# Reshaping a minibinder against a Campylobacter curvus DMP19 family protein

The target is a DMP19 family protein from Campylobacter curvus.

Target sequence: MVQKHIVITKKTIENLNEDNYFDVIEPLWFSVDIYDSYEIYERTLQPFSREQRYVFATEWLIAEVGNGGFEQFFDNSTGIVLKDALDGFRQLGCDDALSVIERVMECYGVFPSLDRKTRWAEMENISDEEWDKIDALDSEFYELEIYPKMLSYIKANADKFLFDGVVDTE

Starting minibinder: SRRKERREEEREKRKEEVLKEIKEILERYGIDVEEFEDVLEEMPLYFLEQMLKALRRAEEKGKDAEEILEVVLSFFKMWKIYER

A model of the two together, with the target as the first chain:
Amino acid sequence: MVQKHIVITKKTIENLNEDNYFDVIEPLWFSVDIYDSYEIYERTLQPFSREQRYVFATEWLIAEVGNGGFEQFFDNSTGIVLKDALDGFRQLGCDDALSVIERVMECYGVFPSLDRKTRWAEMENISDEEWDKIDALDSEFYELEIYPKMLSYIKANADKFLFDGVVDTE
Amino acid sequence: SRRKERREEEREKRKEEVLKEIKEILERYGIDVEEFEDVLEEMPLYFLEQMLKALRRAEEKGKDAEEILEVVLSFFKMWKIYER
Repeated sequence: MVQKHIVITKKTIENLNEDNYFDVIEPLWFSVDIYDSYEIYERTLQPFSREQRYVFATEWLIAEVGNGGFEQFFDNSTGIVLKDALDGFRQLGCDDALSVIERVMECYGVFPSLDRKTRWAEMENISDEEWDKIDALDSEFYELEIYPKMLSYIKANADKFLFDGVVDTE
Repeated sequence: SRRKERREEEREKRKEEVLKEIKEILERYGIDVEEFEDVLEEMPLYFLEQMLKALRRAEEKGKDAEEILEVVLSFFKMWKIYER
């Protein structure tokens, strides 16, 4: 067991920028379980604020889409964060991101399951033509300027991101 | 599938372009690219693109070589946390 003491203060948040914003959700990266069930995901989120939850979920979606598109996001366990990411983009005021994701979901055909194996079955029913549309939406999503709004959200809600605690990094 | 092959080719081409730009910036600051080359080439595209944006901002603000290096190392840290 390797433990890390993480301290996030108002000064930490005042110094946040697009290059280090990730530091504010580092406690969640080590504490929140996205790899099992939605029930476990919810349970491991209990120590954290709704605002932390939204930034965590939106960041997972952004990173996965940036690395391998929406297909990767749905294929990986990360798809479990979808509901929180949608709520998060709404709270961030990212209507453009919401519009893209909603159009992806139209191509997907159903609300993507929170269960990974069910998502794999859903994805097998998506035609190559619909995948081509989703691929184009990956490109559209990539061009969006999300981080300035995410950063503003964090700074406007600084008291909800404070942390002083020990996490297990293993 | 043929679609997945096209997508992988596009990502590889973009990754090569992004890596080239990152290395050019580091060389302008006298930072030894060979020290980081293996790690940079392993990093996923998303992290490399975020790093490139941060390096460009740092360069525009007149940061020095030590500050440029700190940007690179911060993105190595972020990637390692994601990988866990």

Every structure and every gain, loss or tie described here is computed, not measured.

## 1. R7E+K77R

The R7E+K77R variant is predicted to associate with the target far less readily than the baseline, our starting design. Binder R7, in helix 1, forms salt bridges with target D135 and D138, so glutamate there likely meets repulsion. K77R, in helix 4, keeps the positive charge that pairs with target D23. The candidate has no reliable pose to confirm either effect.

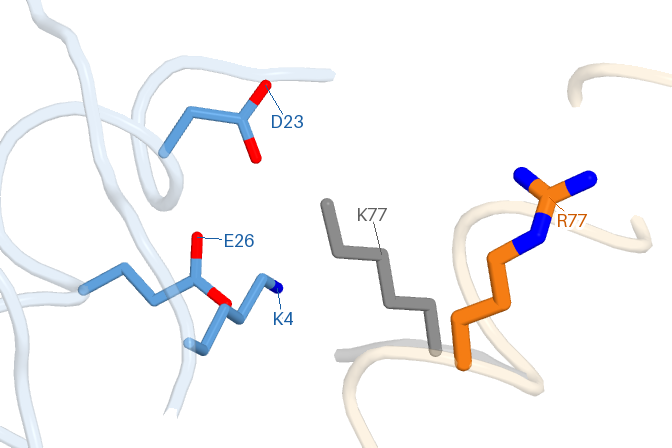
K77R laid onto the baseline's pose near target K4, D23 and E26, with the old side chain gray, the new one orange and target residues blue. Throughout, dashed lines are the polar contacts of just the one model drawn; the description keeps to bonds found in a majority of the models.

## 2. A54H+R84N

According to the prediction, A54H+R84N makes the binder much worse at holding the target. Binder A54, in helix 3, grazes target D19, where histidine may be too bulky. The binder's terminal R84 rests on target F30 and T169 and hydrogen-bonds to the T169 backbone, which the shorter asparagine may not reach. No dependable pose emerges.

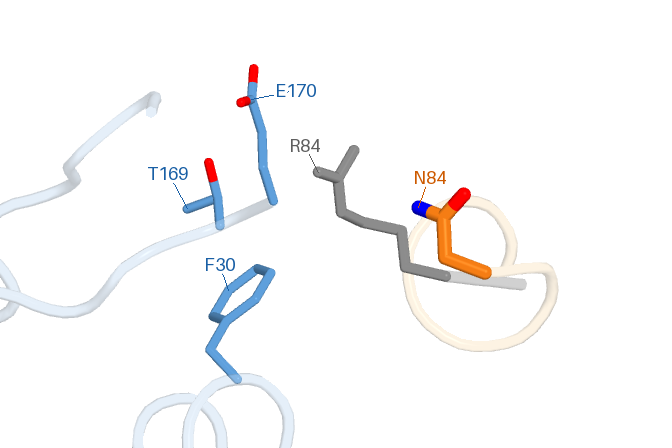
R84N overlaid on the baseline's pose, with target F30, T169 and E170.

## 3. R3A+E49A

With R3A+E49A in place, the binder is expected to bind more loosely. Binder R3 forms salt bridges with target E71 and D135 and lies against W131, while binder E49 hydrogen-bonds to target Y142. Alanine side chains offer neither charge nor hydrogen bonds, a plausible explanation, though the candidate's placement is uncertain.

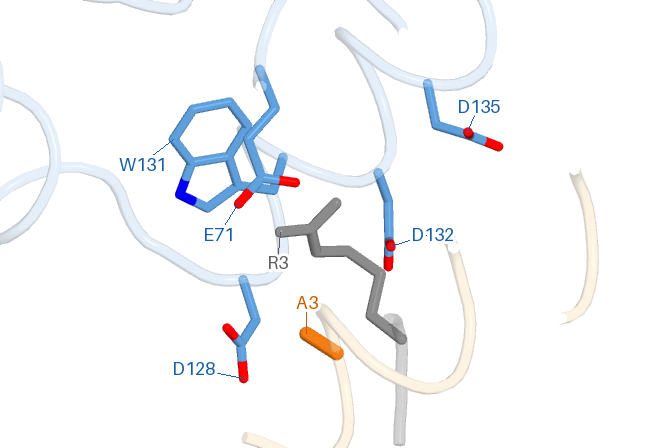
R3A beside target E71, W131 and D135.

## 4. R7A+R11V

Where R7A+R11V is made, predicted affinity drops steeply, and no convincing pose remains. Helix 1 gives up two long, positive side chains: one paired with target D135 and D138, the other resting on target G68. As in candidate 1, removing the positive charge at binder position 7 accompanies a large loss.

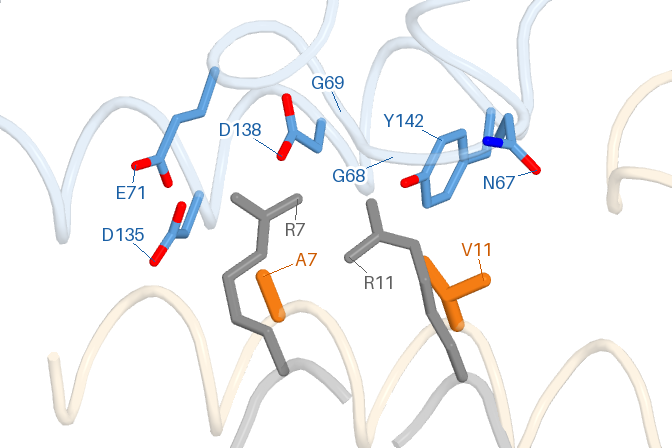
R7A and R11V near target G68, D135 and D138.

## 5. R3Y+K4R

R3Y+K4R weakens modelled binding and leaves the pose unresolved. Tyrosine could lie against target W131, but cannot replace the salt bridges of binder R3. Binder K4 pairs with target E71, and arginine keeps that charge, making R3Y the likelier culprit.

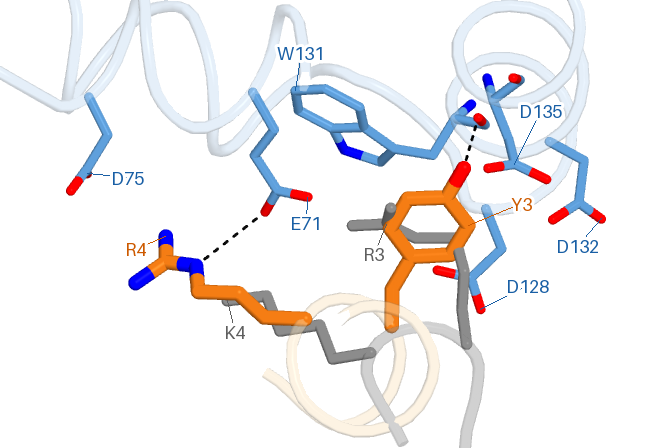
R3Y and K4R near target E71, W131 and D135.

## 6. R3W+P44N+K77L

R3W+P44N+K77L probably impairs binding, according to the model. The binder loses the positive charges facing target E71, D135 and D23, while the loop proline touching target N67 becomes polar. Leucine also removes a like-charge encounter with target K4, but any relief is insufficient. Without a trustworthy pose, these effects cannot be separated.

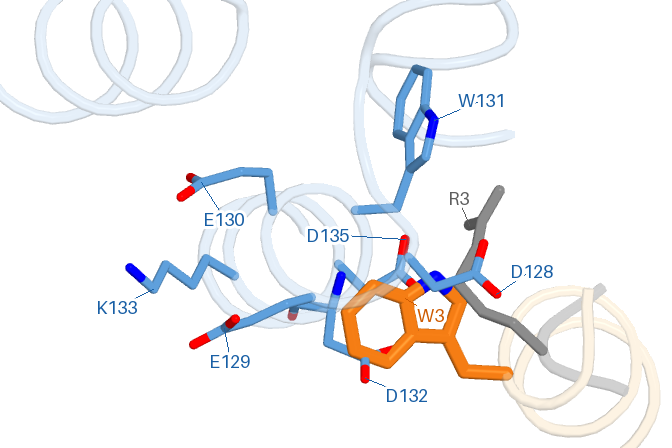
R3W overlaid on the baseline's pose, near target W131, D132 and D135.

## 7. R7K+P44L

The R7K+P44L variant is predicted to associate with the target more readily than the baseline. Binder K7 keeps the salt bridge to target D135 and trades D138 for E71, so it shares both acidic partners of binder R3. L44 rests on target N67, as proline did. Either substitution could be responsible, and both enter the new baseline.

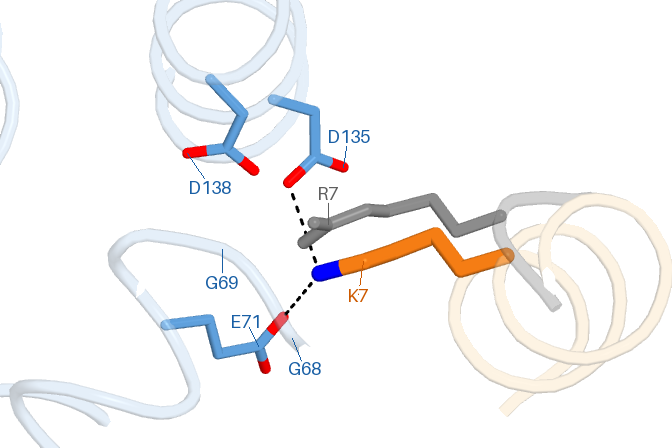
R7K among target E71, D135 and D138.

## 8. Q50R+K61E+V71I

By the prediction, Q50R+K61E+V71I leaves the binder about as good at holding the target. Binder Q50, in helix 3, hardly reaches the target, whereas R50 lies against target Y21 and Y147 and hydrogen-bonds to both and to the E18 backbone. However, binder E49 loses target Y142 and binder R57 stops packing against target E18, perhaps offsetting the gain. Binder positions 61 and 71 contribute little contact before or after. The baseline stays.

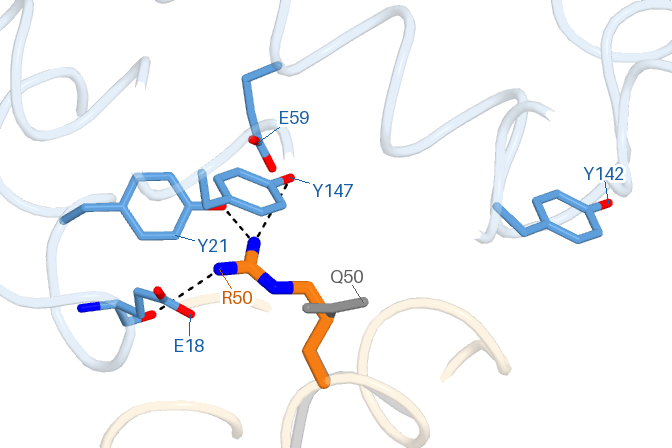
Q50R with target E18, Y21 and Y147.

## 9. K7R+V71I+I81L

Given K7R+V71I+I81L, the binder is expected to grip the target more loosely. Binder R7 returns from target E71 to D138, and I71 still only brushes target D19. In helix 4, binder I81 sits against target F22, E26, W29 and F30; leucine loses F22. Both the reversal and the altered packing may cost something.

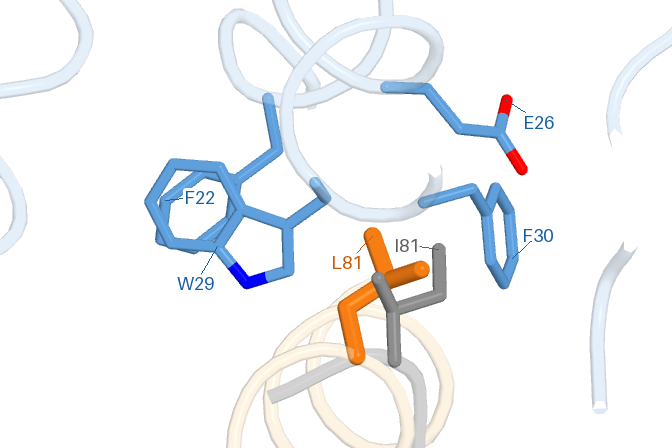
I81L against target F22, E26, W29 and F30.

## 10. L44Y+Y46L+A54K

With L44Y+Y46L+A54K, computed affinity falls sharply. Binder Y46, in helix 3, covers target I62, A63, G66 and N67 and hydrogen-bonds to Y21, Y147 and N67. Leucine retains only the packing on I62 and A63. Binder Y44 gains hydrogen bonds to target E64 and Q72, and K54 meets target D19, but the pose shifts and binder R57 loses target E18. The new contacts apparently cannot compensate.

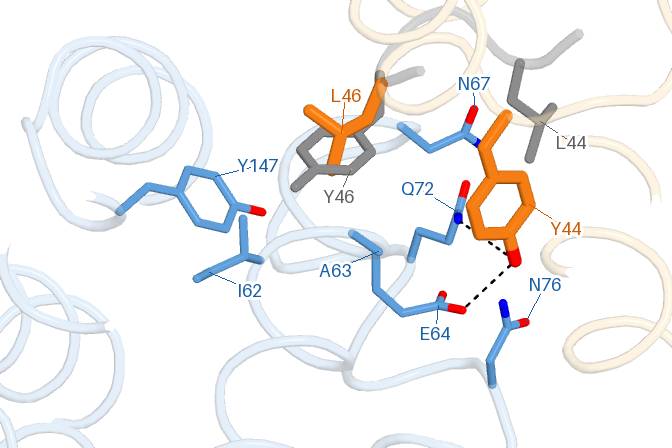
Y46L and L44Y near target I62, A63, E64, N67 and Q72.

## 11. R3W+R84K

R3W+R84K greatly weakens predicted binding, leaving no credible pose. Tryptophan again removes the salt bridges of binder R3. In this baseline, binder R84 hydrogen-bonds to the backbone of target W29 and F30; lysine keeps the charge but lacks arginine's flat, multi-donor tip.

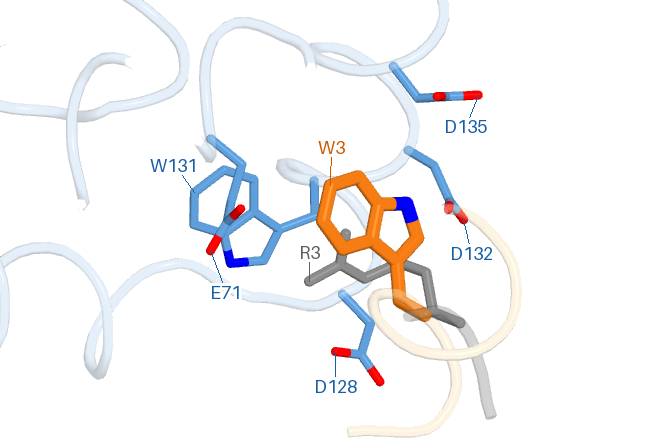
R3W near target E71, W131 and D135.

## 12. R3I+F47Q+M78T

R3I+F47Q+M78T probably impairs binding severely; the model finds no settled pose. Isoleucine is another uncharged replacement for binder R3. Binder M78, in helix 4, reaches target D19, Y21 and F22, and threonine may be too short. Binder F47 has no lasting target contact, so any effect there may be indirect.

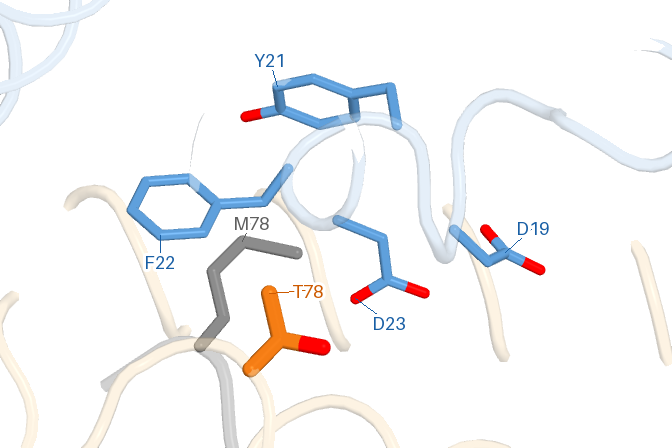
M78T laid onto the baseline's pose, with target D19, Y21 and F22.

## 13. S74N+I81V

The S74N+I81V variant is predicted to associate less readily than the baseline. Binder V81 keeps all of isoleucine's partners, and N74, like serine, skims target D19, so local contacts do not explain the decline. Elsewhere, binder R11 and Y46 lose hydrogen bonds to target N67.

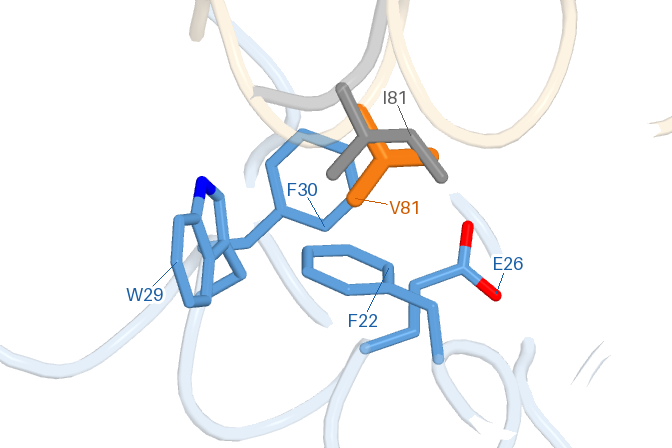
I81V facing target F22, E26, W29 and F30.

## 14. R11Q+Y82W

In the prediction, R11Q+Y82W makes the binder far worse at holding the target. Binder Q11 preserves arginine's hydrogen bond to the target N67 backbone, but not its charge. In helix 4, W82 keeps tyrosine's packing on target W29, W60 and A63 and adds F22, yet loses the hydrogen bond to E64. The lost charge or hydroxyl may matter more than the extra packing.

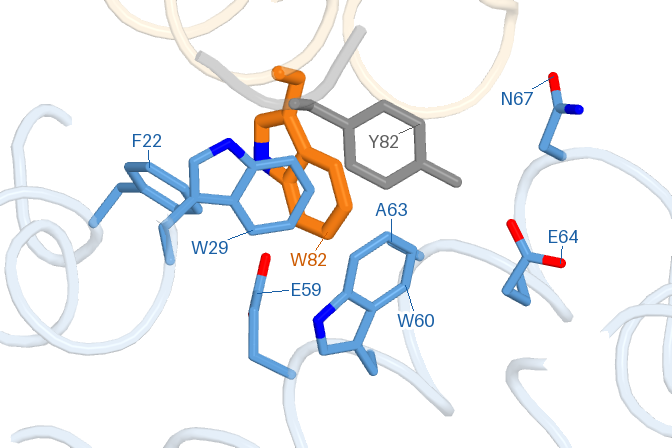
Y82W among target F22, W29, W60, A63 and E64.

## 15. A54G+M78H

Once A54G+M78H is introduced, the binder is predicted to bind much more tightly. Binder H78 keeps methionine's contact with target Y21 and F22, gives up D19 and adds a hydrogen bond to E59. Histidine thus seems to suit a site that is both aromatic and acidic. Binder G54 still grazes target D19 and may allow a closer fit: binder V71 now rests on that aspartate, and binder K7 and R11 gain hydrogen bonds to the target backbone at G68 and G66. The pair shares the credit and joins the baseline.

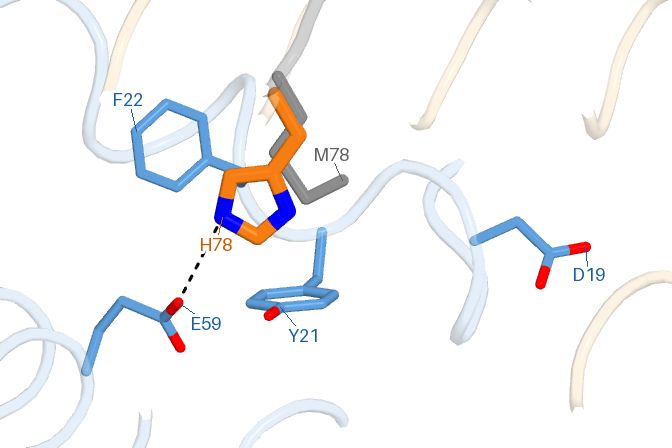
M78H with target Y21, F22 and E59.

## 16. K53R+V71H

Where K53R+V71H is made, modelled affinity plunges. Binder position 53 stays at the fringe of target Y142, while H71, in helix 4, loses valine's packing on target D19. The new backbone hydrogen bonds of binder K7 and R11 vanish, as does the bond from binder Y46 to target Y21, suggesting a disturbed fit across the interface.

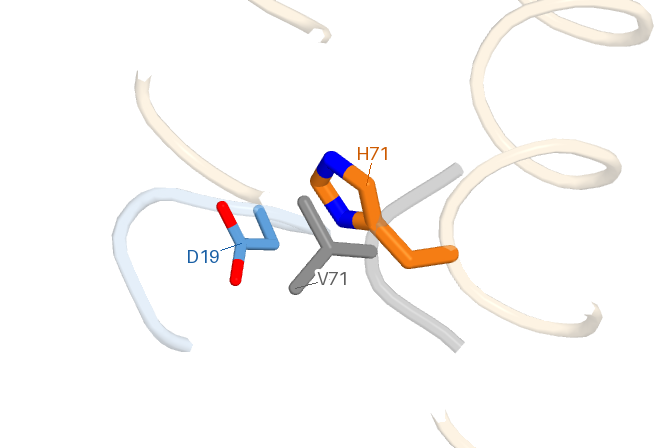
V71H beside target D19.

## 17. V18A+Q50R+I81A

V18A+Q50R+I81A strengthens predicted binding, and all three substitutions are kept. Binder R50 again lies against target Y21 and Y147, hydrogen-bonding to Y21 and the E18 backbone. Binder A81 retains target F22 and F30, releases E26, and replaces packing on W29 with a hydrogen bond from its own backbone. Binder position 18 makes no lasting target contact, though nearby R14 now engages target Y142. Since Q50R belonged to a neutral candidate earlier, and I81V to a losing one, the gain may depend on this combination and baseline.

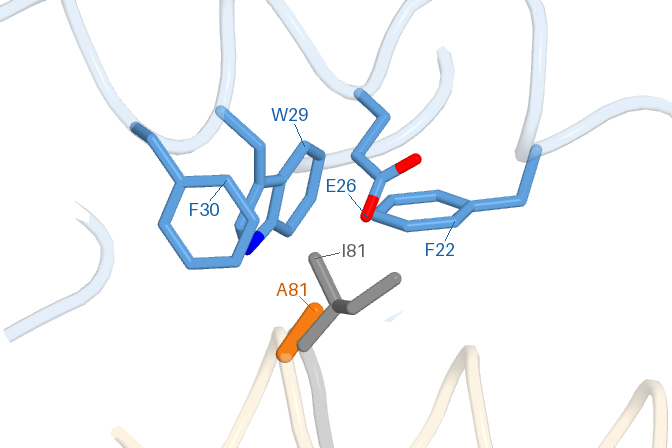
I81A near target F22, E26, W29 and F30.

## What this target wants from a binder

Candidate 17 is the best design overall, predicted to bind far better than the start and with a confidently modelled interface. It carries R7K+V18A+P44L+Q50R+A54G+M78H+I81A.

Final sequence: SRRKERKEEEREKRKEEALKEIKEILERYGIDVEEFEDVLEEMLLYFLERMLKGLRRAEEKGKDAEEILEVVLSFFKHWKAYER

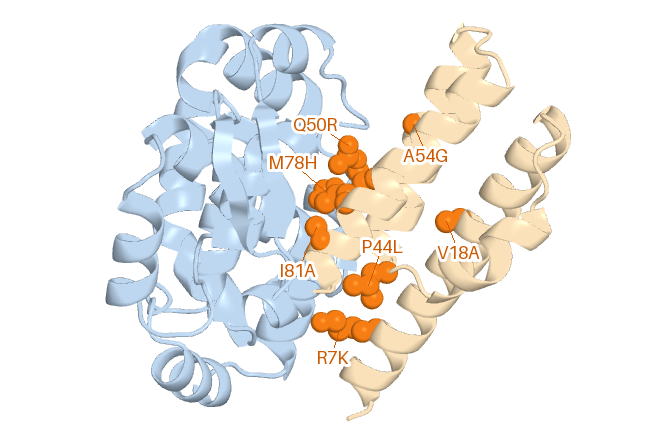
The final complex, with the target pale blue, the binder pale orange and side chains that differ from the start as orange spheres.

The predictions favor positive side chains along the binder's first helix: R3, K4, R6 and K7 meet the acidic patch of target E71, D132 and D135. Every candidate replacing R3 fares worse, as does every one removing the charge at binder position 7 or 11, although other substitutions always accompany them.

In helix 3, they favor binder Y46, whose ring and hydrogen bonds engage the region around target A63, N67 and Y147. R50 reaches the target's tyrosines, R57 pairs with target E18 and D19, and L44 in the preceding loop covers target N67.

Toward the binder's C-terminus, they favor H78 and Y82, which combine ring packing with hydrogen bonds to target E59 and E64, along with K77 facing target D23 and E26 and R84 on target F30. Alanine suffices at binder position 81 in the final combination.

Beside target D19, the predictions favor compact binder residues, G54 and V71. Avoid histidine or lysine at 54, histidine at 71, and trading away the hydroxyls of Y46 or Y82: each appears only in candidates with large predicted losses, even when those candidates gain new contacts.